Mutation trials on a minibinder against a DUF2493 protein

The target was a DUF2493 domain-containing protein from Bacillaceae.

Target sequence: MVRVIIAGSRTFKDYDLLERETIDFLKDYRPSQVEVVSGTAEGADLLGEEFAKKKGCKIKRFFPNWDNLGKTAGYIRNGEMARYADKCIVFWNCISRGSEQMINIATREGLDLKVVKY

Starting binder sequence: QPNMTPEEYEFASFGGPPPYEPYGLTLFEFVDMLMELAKENPGVPADVFLKIVEKRMKEMAAEKARRGGKPNQ

Structure prediction before any mutation:
Amino acid sequence: MVRVIIAGSRTFKDYDLLERETIDFLKDYRPSQVEVVSGTAEGADLLGEEFAKKKGCKIKRFFPNWDNLGKTAGYIRNGEMARYADKCIVFWNCISRGSEQMINIATREGLDLKVVKY
Amino acid sequence: QPNMTPEEYEFASFGGPPPYEPYGLTLFEFVDMLMELAKENPGVPADVFLKIVEKRMKEMAAEKARRGGKPNQ
């Protein structure tokens, strides 16, 4: 089972771009071998879940614990995802700080990383 | 703390200046600290957790100031 984070900007809406780039990134794996890791945010996270559903991949969701962690929950969720996953693809508008930090954390954790700037 | 939507929390987490920068911390020091504190303090309310985080950041900043300010090392 290969675990791939599909993440990016909350305003990302281009499913066709996500599908094309993610298929290329996962070209060595069949859908049954893939678990898509989602941070459950709007935009790229949810489109990544849509990709998983359409292709028959498994989905692993990491929900931020806003009630107990407040504004730090997003940082903790991203750190947990990076320690869980093998690969990371990020759809980044070059502005989103959350996407930038996901890229930085994935780099530090040594994930196989692809950044799709749009 | 007011009840916020998930989108408002995402903005509060990442939409403003990085909370760790005034303390001289890196992103990685901050994330590692947060993950440790969350394990050590399960089930506390968010306002209590954030106070614990702020206290730890002040301690780490003080430690960095002592080490970084040594004139004869």
């Amino acid at each position: 089972m290969v675990r791939v984070i599909i993440a990016g900007s909350r305003t990302f809406k281009d499913y066709d771009l996500l599908e094309r780039e993610t298929i290329d990134f996962l070209k060595d794996y069949r859908p049954s071998q893939v678990e898509v890791v989602s941070g459950t945010a709007e935009g790229a996270d949810l489109l990544g879940e849509e990709f998983a559903k359409k292709k028959g991949c498994k989905i692993k969701r990491f929900f931020p614990n806003w009630d107990n962690l407040g504004k730090t929950a997003g940082y903790i969720r991203n750190g947990e995802m990076a320690r869980y996953a093998d690969k990371c693809i990020v759809f980044w508008n070059c502005i989103s700080r959350g996407s930038e930090q996901m890229i930085n954390i994935a780099t530090r954790e040594g994930l196989d990383l692809k950044v799709v700037k749009y | 703390q007011p009840n916020m939507t998930p989108e408002e929390y995402e903005f509060a987490s990442f939409g403003g200046p990085p909370p760790y920068e005034p303390y001289g911390l890196t992103l990685f020091e901050f994330v590692d600290m947060l993950m440790e504190l969350a394990k050590e303090n399960p089930g506390v309310p968010a306002d209590v957790f954030l106070k614990i985080v702020e206290k730890r950041m002040k301690e780490m900043a003080a430690e960095k100031a002592r080490r970084g300010g040594k004139p004869n090392q």

All structures and binding outcomes here were computational predictions, and none was measured experimentally.

Trial 1. F30K changed the binder's Phe30, in helix 2, which rested against the target's Tyr75. The model said F30K greatly weakened the interface, so the starting design remained the current lead. Lys30 only grazed Tyr75, and the binder's Phe14 lost several contacts. A flexible, charged chain probably covered the tyrosine ring poorly.

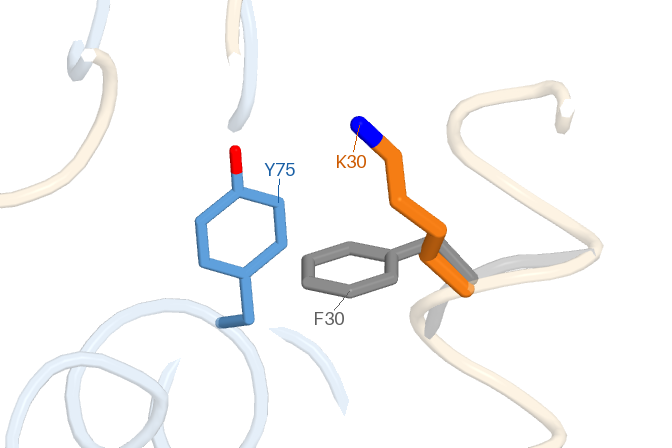
F30K near the target's Tyr75, with the old side chain gray, the new one orange and target residues blue. Only one of the repeated predictions is pictured each time, with dashes for its possible hydrogen bonds; only those that persist from model to model count as bonds in the text.

Trial 2. F28V and F49Y changed Phe28 in helix 2, which touched the target's Asn104 and Arg108, and Phe49 in helix 3, which touched its Leu69 and Ile76. Predicted verdict: a large loss. No reliable pose emerged. Either the smaller valine or a hydroxyl among nonpolar neighbors could have been responsible.

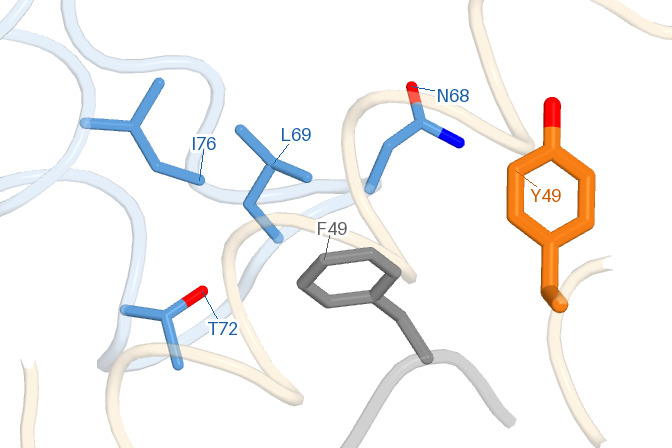
F49Y overlaid on the earlier pose, with the target's Asn68, Leu69, Thr72 and Ile76.

Trial 3. P45V replaced a loop proline that brushed the target's Asp67 and Asn68. As I read the prediction, it was a large loss for binding. The binder could not be placed with confidence. Proline's rigidity may have shaped this loop, whose neighboring residues made backbone hydrogen bonds to the target.

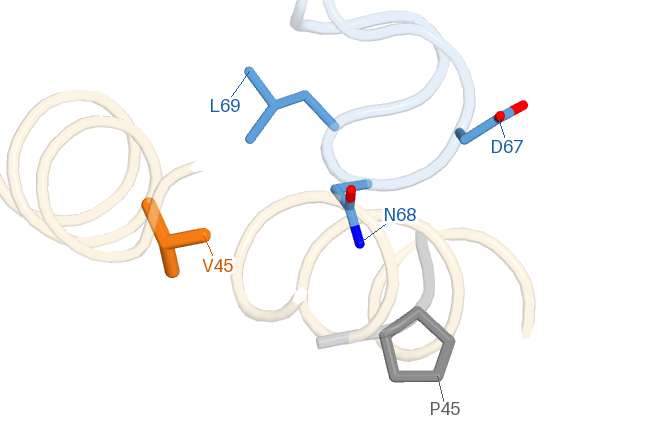
P45V overlaid on the earlier pose, with the target's Asp67, Asn68 and Leu69.

Trial 4. L50A shortened a helix 3 leucine lying against the target's Lys71. I flagged it as probably indistinguishable from the current lead in predicted binding, and it was not kept. Ala50 made no lasting contact, but the binder's Ala12 reached Lys71 and Phe49 reached the target's Thr72, perhaps compensating.

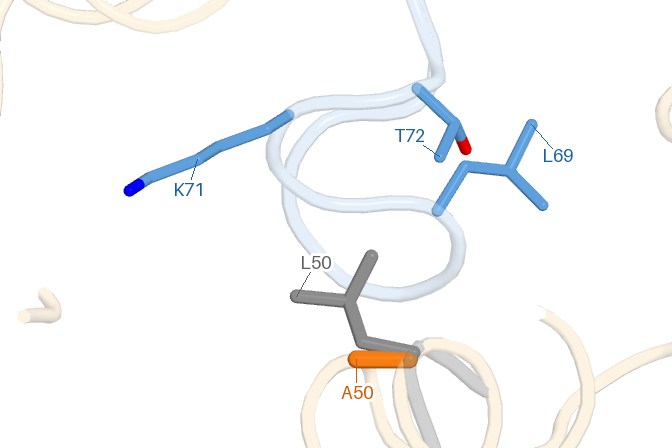
L50A with the target's Leu69, Lys71 and Thr72.

Trial 5. P17Y and F28W changed loop residue Pro17, which skimmed the target's Arg97, and Phe28, beside its Asn104 and Arg108. The model said the pair greatly weakened the interface. Tyr17 found no stable partner, Trp28 kept only Arg108, and the binder's Phe14 lost much of its packing. Added bulk or an altered loop could each explain this.

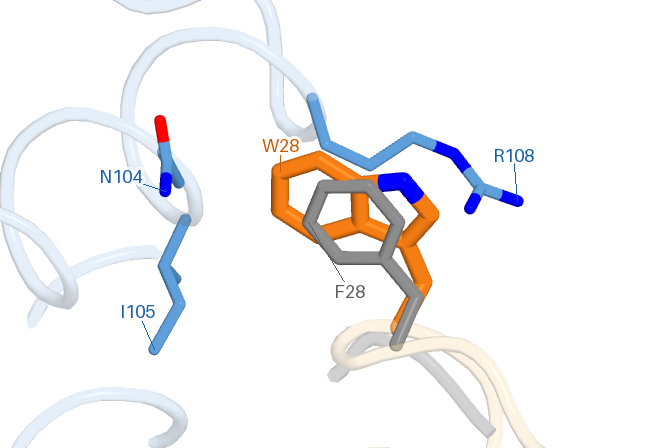
F28W with the target's Asn104, Ile105 and Arg108.

Trial 6. Y20V and V44K changed two loop residues: Tyr20, lightly touching the target's Tyr75 and Gln101, and Val44, whose backbone hydrogen-bonded to its Asn68. Predicted verdict: a large loss. Val20 lost contact, and both Lys44 and neighboring Gly43 lost their bonds to Asn68. Loop distortion was a plausible cause, though the mutations were not separated.

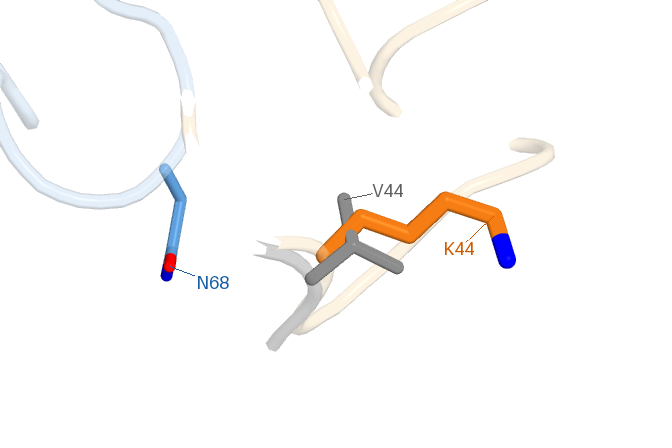
V44K with the target's Asn68.

Trial 7. P17G and G43I changed Pro17, near the target's Arg97, and Gly43, whose backbone bonded to its Asn68. As I read the prediction, this was a loss for binding. Gly17 made no consistent contact, Ile43 only brushed Asn68, and the binder's Phe14 again lost packing. Glycine loosens a backbone and isoleucine restricts it, so either loop may have changed shape.

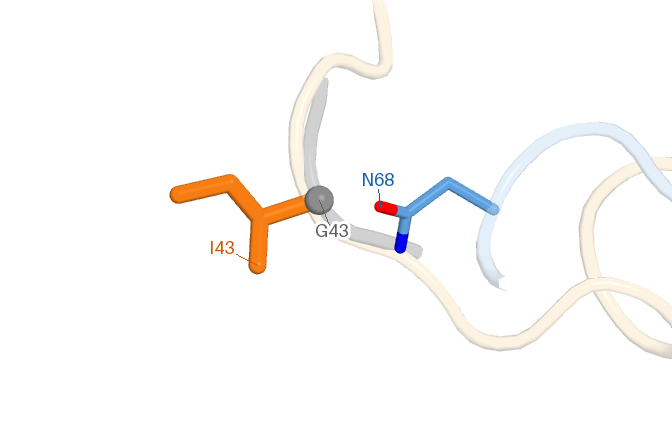
G43I with the target's Asn68.

Trial 8. F49V alone replaced the helix 3 ring that met the target's Leu69 and Ile76. I flagged it as probably far looser than the current lead, going by the model. No trustworthy pose was found. Valine was likely too short for this nonpolar patch, or for supporting the binder's own fold.

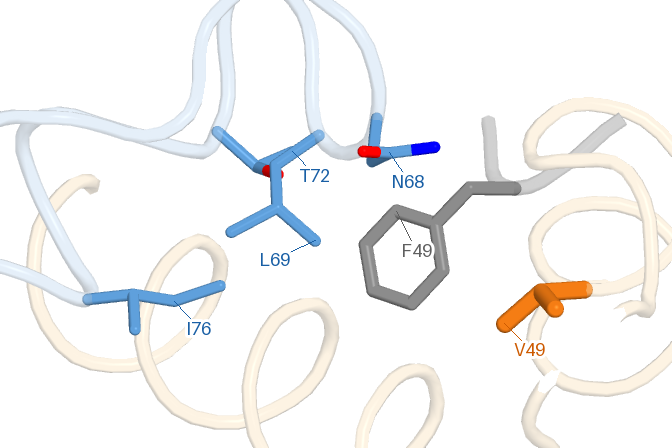
F49V overlaid on the earlier pose, with the target's Asn68, Leu69, Thr72 and Ile76.

Trial 9. F14A and P17E changed Phe14 in helix 1, which contacted the target's Gly74, Tyr75, Arg97, Gly98 and Gln101, and Pro17, near its Arg97. The model said the pair left interface strength about the same, and neither was kept. Ala14 merely grazed Arg97, and Glu17 had no regular partner. The contacts did not explain this tolerance, but the ring appeared dispensable.

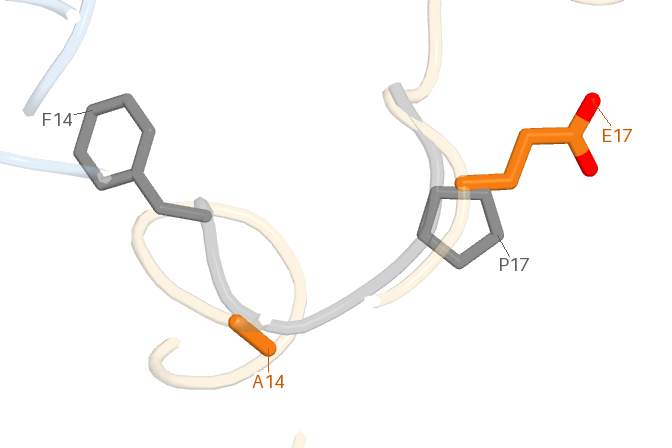
F14A and P17E, with the old binder overlaid on the new pose and no target residue close enough to draw.

Trial 10. S13A and Y20Q changed Ser13 in helix 1, hydrogen-bonded to the target's Lys71 backbone and Tyr75, and Tyr20, at the edge of its Tyr75 and Gln101. Predicted verdict: a large loss. The pose shifted, Ala13 lost both bonds, and Gln20 lost contact. Removing serine's hydroxyl may have freed helix 1, although trial 6 had also replaced Tyr20 and fared badly.

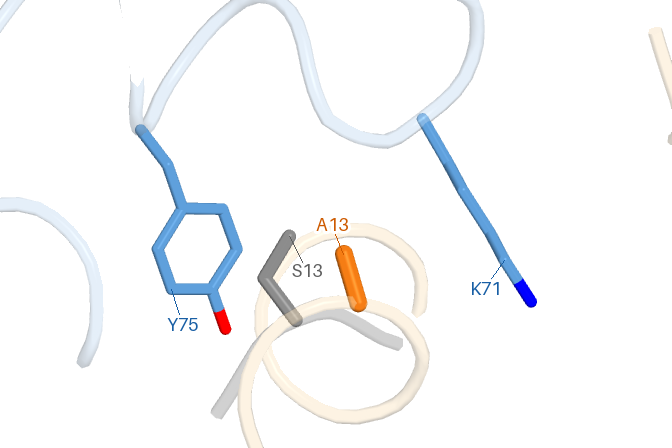
S13A with the target's Lys71 and Tyr75, the old binder overlaid on the new pose.

Trial 11. F11E and F14L changed two helix 1 rings: Phe11, which brushed the target's Arg10, and Phe14, spanning the region around its Gly74 and Gly98. As I read the prediction, this was a gain for binding, and the variant became the current lead. Glu11 formed a salt bridge with Arg10, while Leu14 retained Gly74, Tyr75 and Gly98. The binder's Ser13 gained packing with the target's Trp66 and Lys71 and a bond to the Gly74 backbone. Charge pairing, a closer fit or both may have helped.

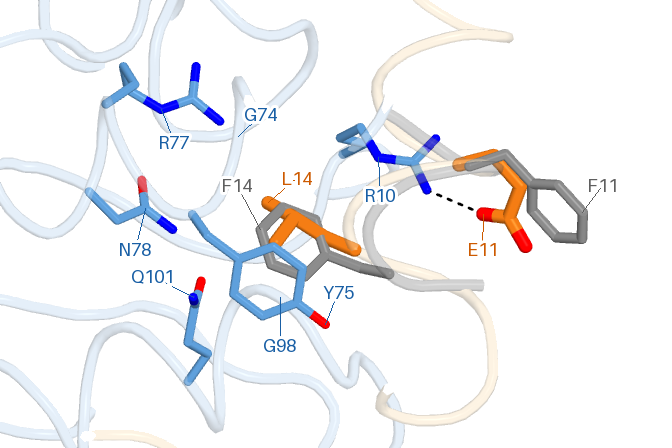
F11E and F14L with target residues including Arg10, Gly74, Tyr75 and Gly98.

Trial 12. Y9L and D32W changed Tyr9 in helix 1, against the target's Trp66, and Asp32 in helix 2, salt-bridged to its Arg83 and Arg108. I flagged the pair as predicted to be far looser than the current lead. The binder took a different pose, with Leu9 out of contact and Trp32 at the target's Lys54 and Lys55. Losing the acid between two arginines was a plausible but unisolated cause.

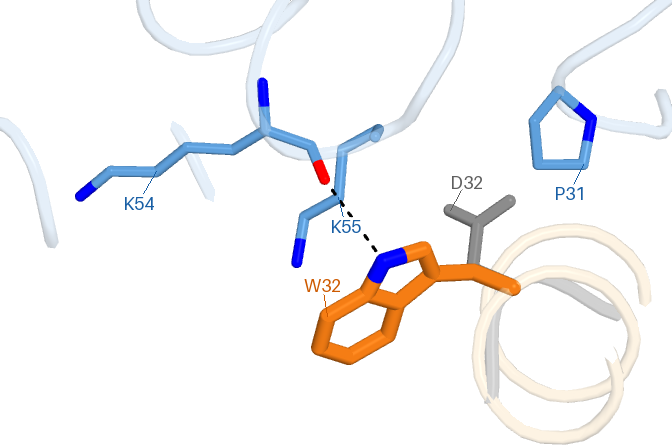
D32W with the target's Pro31, Lys54 and Lys55, the old binder overlaid on the new pose.

Trial 13. A38K lengthened a helix 2 alanine that just reached the target's Leu69 and Ile76. The model said interface strength was essentially unchanged, so it was not kept. Lys38 lay along both residues and formed a salt bridge with the target's Glu80. The binder's Gly43 lost its bond to Asn68, possibly offsetting those additions.

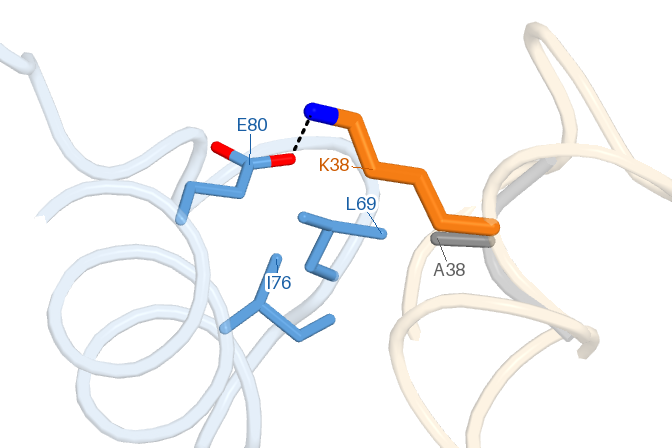
A38K with the target's Leu69, Ile76 and Glu80.

Trial 14. F28L replaced the helix 2 ring beside the target's Asn104 and Arg108. Predicted verdict: neutral, and the current lead stayed. Leu28 kept Arg108 and traded Asn104 for Ile105, while the bond from the binder's Gly43 to Asn68 disappeared. A sizable nonpolar side chain seemed sufficient here.

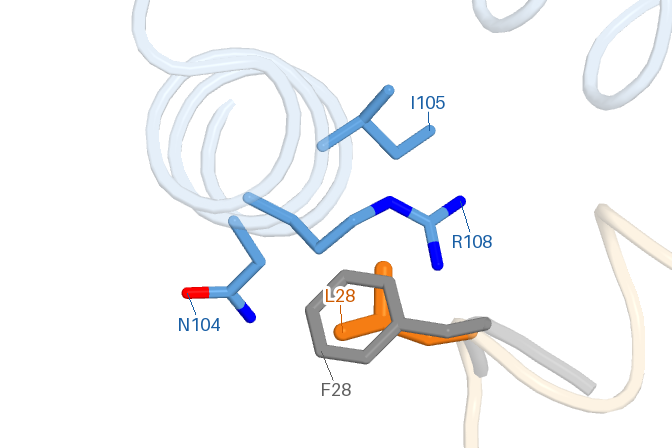
F28L with the target's Asn104, Ile105 and Arg108.

Trial 15. P17V alone changed the loop proline near the target's Arg97. As I read the prediction, it was a loss for binding. Val17 made no lasting contact, and the binder's Glu10 lost packing with the target's Arg10 and Ala41, as did Ser13 with Trp66. Proline may have helped position helix 1, though trial 9 had tolerated glutamate here alongside Ala14.

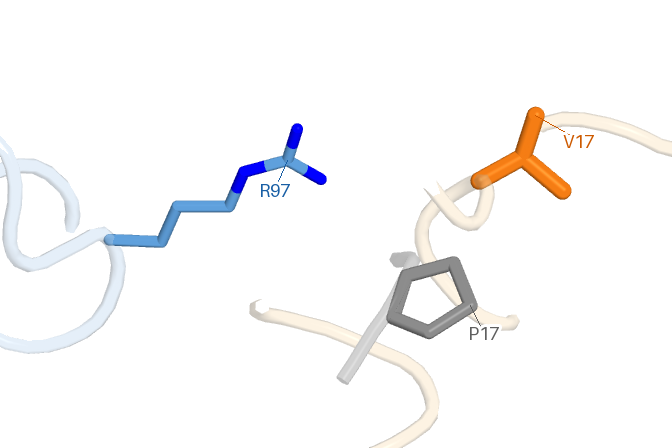
P17V with the target's Arg97.

Trial 16. L14F restored the original ring where Leu14 touched the target's Gly74, Tyr75 and Gly98. I flagged it as probably indistinguishable from the current lead in the model, and Leu14 stayed. Phe14 added Gln101, while the binder's Ser13 lost the contacts gained in trial 11 but recovered its bond to Tyr75. Since Glu11 remained, F11E probably supplied most of that earlier gain.

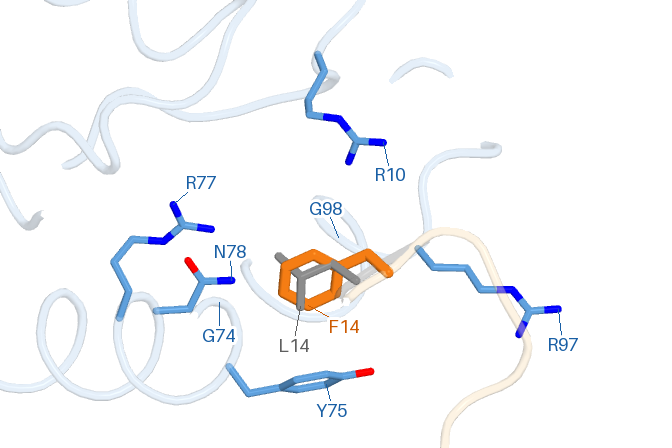
L14F with target residues including Gly74, Tyr75, Arg97 and Gly98.

Trial 17. F28Q and F30M changed the helix 2 rings facing the target's Asn104 and Arg108, and its Tyr75, respectively. The model said the pair weakened the interface. Gln28 kept Arg108 and hydrogen-bonded to Glu109, and Met30 still touched Tyr75, but the binder's Asp32 lost its salt bridge to Arg108. That loss, or reduced nonpolar coverage, may have outweighed the new bond.

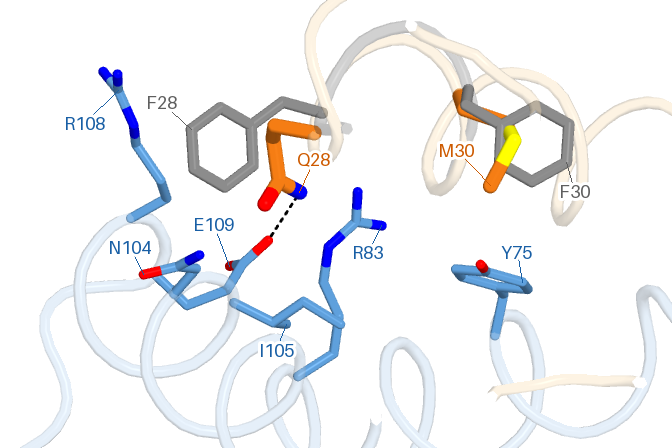
F28Q and F30M with target residues including Tyr75, Arg108 and Glu109.

Trial 18. F30Y and L34Q changed Phe30, against the target's Tyr75, and Leu34, also in helix 2, against its Thr72, Tyr75 and Ile76. Predicted verdict: a large loss. The model settled on no dependable pose. Both mutations put polar groups into a largely nonpolar contact, and either could have disrupted it.

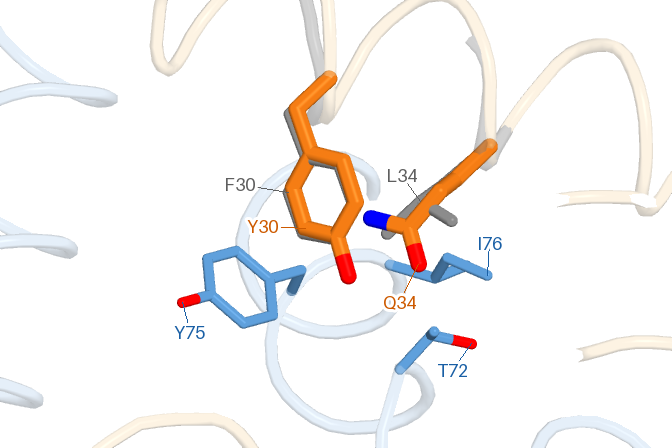
F30Y and L34Q with the target's Thr72, Tyr75 and Ile76.

Trial 19. Y9K replaced the helix 1 tyrosine resting on the target's Trp66. As I read the prediction, it was a gain for binding, and the variant became the current lead. Lys9 still lay against Trp66, so the contacts alone did not explain the gain. An attraction between lysine's positive charge and the tryptophan ring was one possibility.

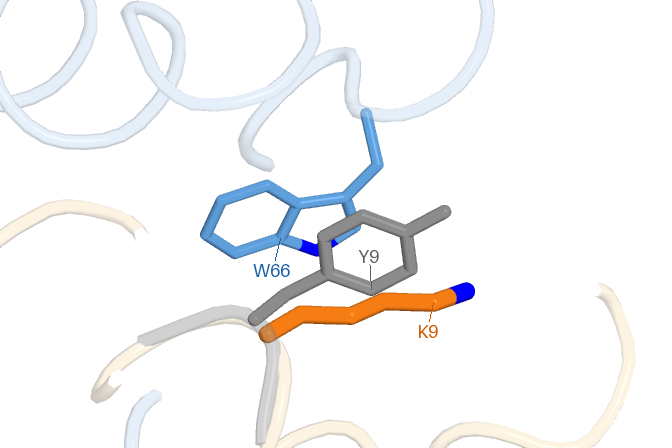
Y9K with the target's Trp66.

The best design carried Y9K, F11E and F14L. It was predicted to bind far better than the starting design, with a confidently modeled interface.

Final binder sequence: QPNMTPEEKEEASLGGPPPYEPYGLTLFEFVDMLMELAKENPGVPADVFLKIVEKRMKEMAAEKARRGGKPNQ

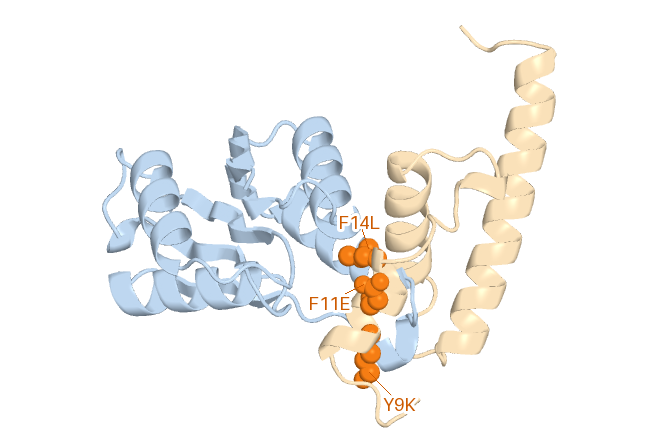
The final complex, with the target pale blue, the binder pale orange and side chains that differ from the start as orange spheres.

The predictions favored a nonpolar center, with the binder's Leu27, Phe30, Val31 and Leu34 around the target's Tyr75, and Phe49 against its Leu69 and Ile76. Phenylalanine or leucine served at binder position 14, near the target's Gly74 and Gly98, and at position 28, beside its Arg108. Around this center the predictions favored acids facing target arginines: Glu11 at Arg10 and, with less direct evidence, Glu10 at Arg77 and Asp32 at Arg83 and Arg108. Lysine was preferred at position 9 against Trp66, and Ser13 supplied hydrogen bonds to the target's backbone.

The clearest things to avoid in these models were a charge at binder position 30, a small side chain at 49, and valine in place of Pro17 or Pro45. Paired mutations also argued, less firmly, against polarity at 34, replacing Tyr20, and disturbing Gly43 and Val44, whose backbones held the target's Asn68. Adding contacts at position 38 or trimming position 50 made little predicted difference.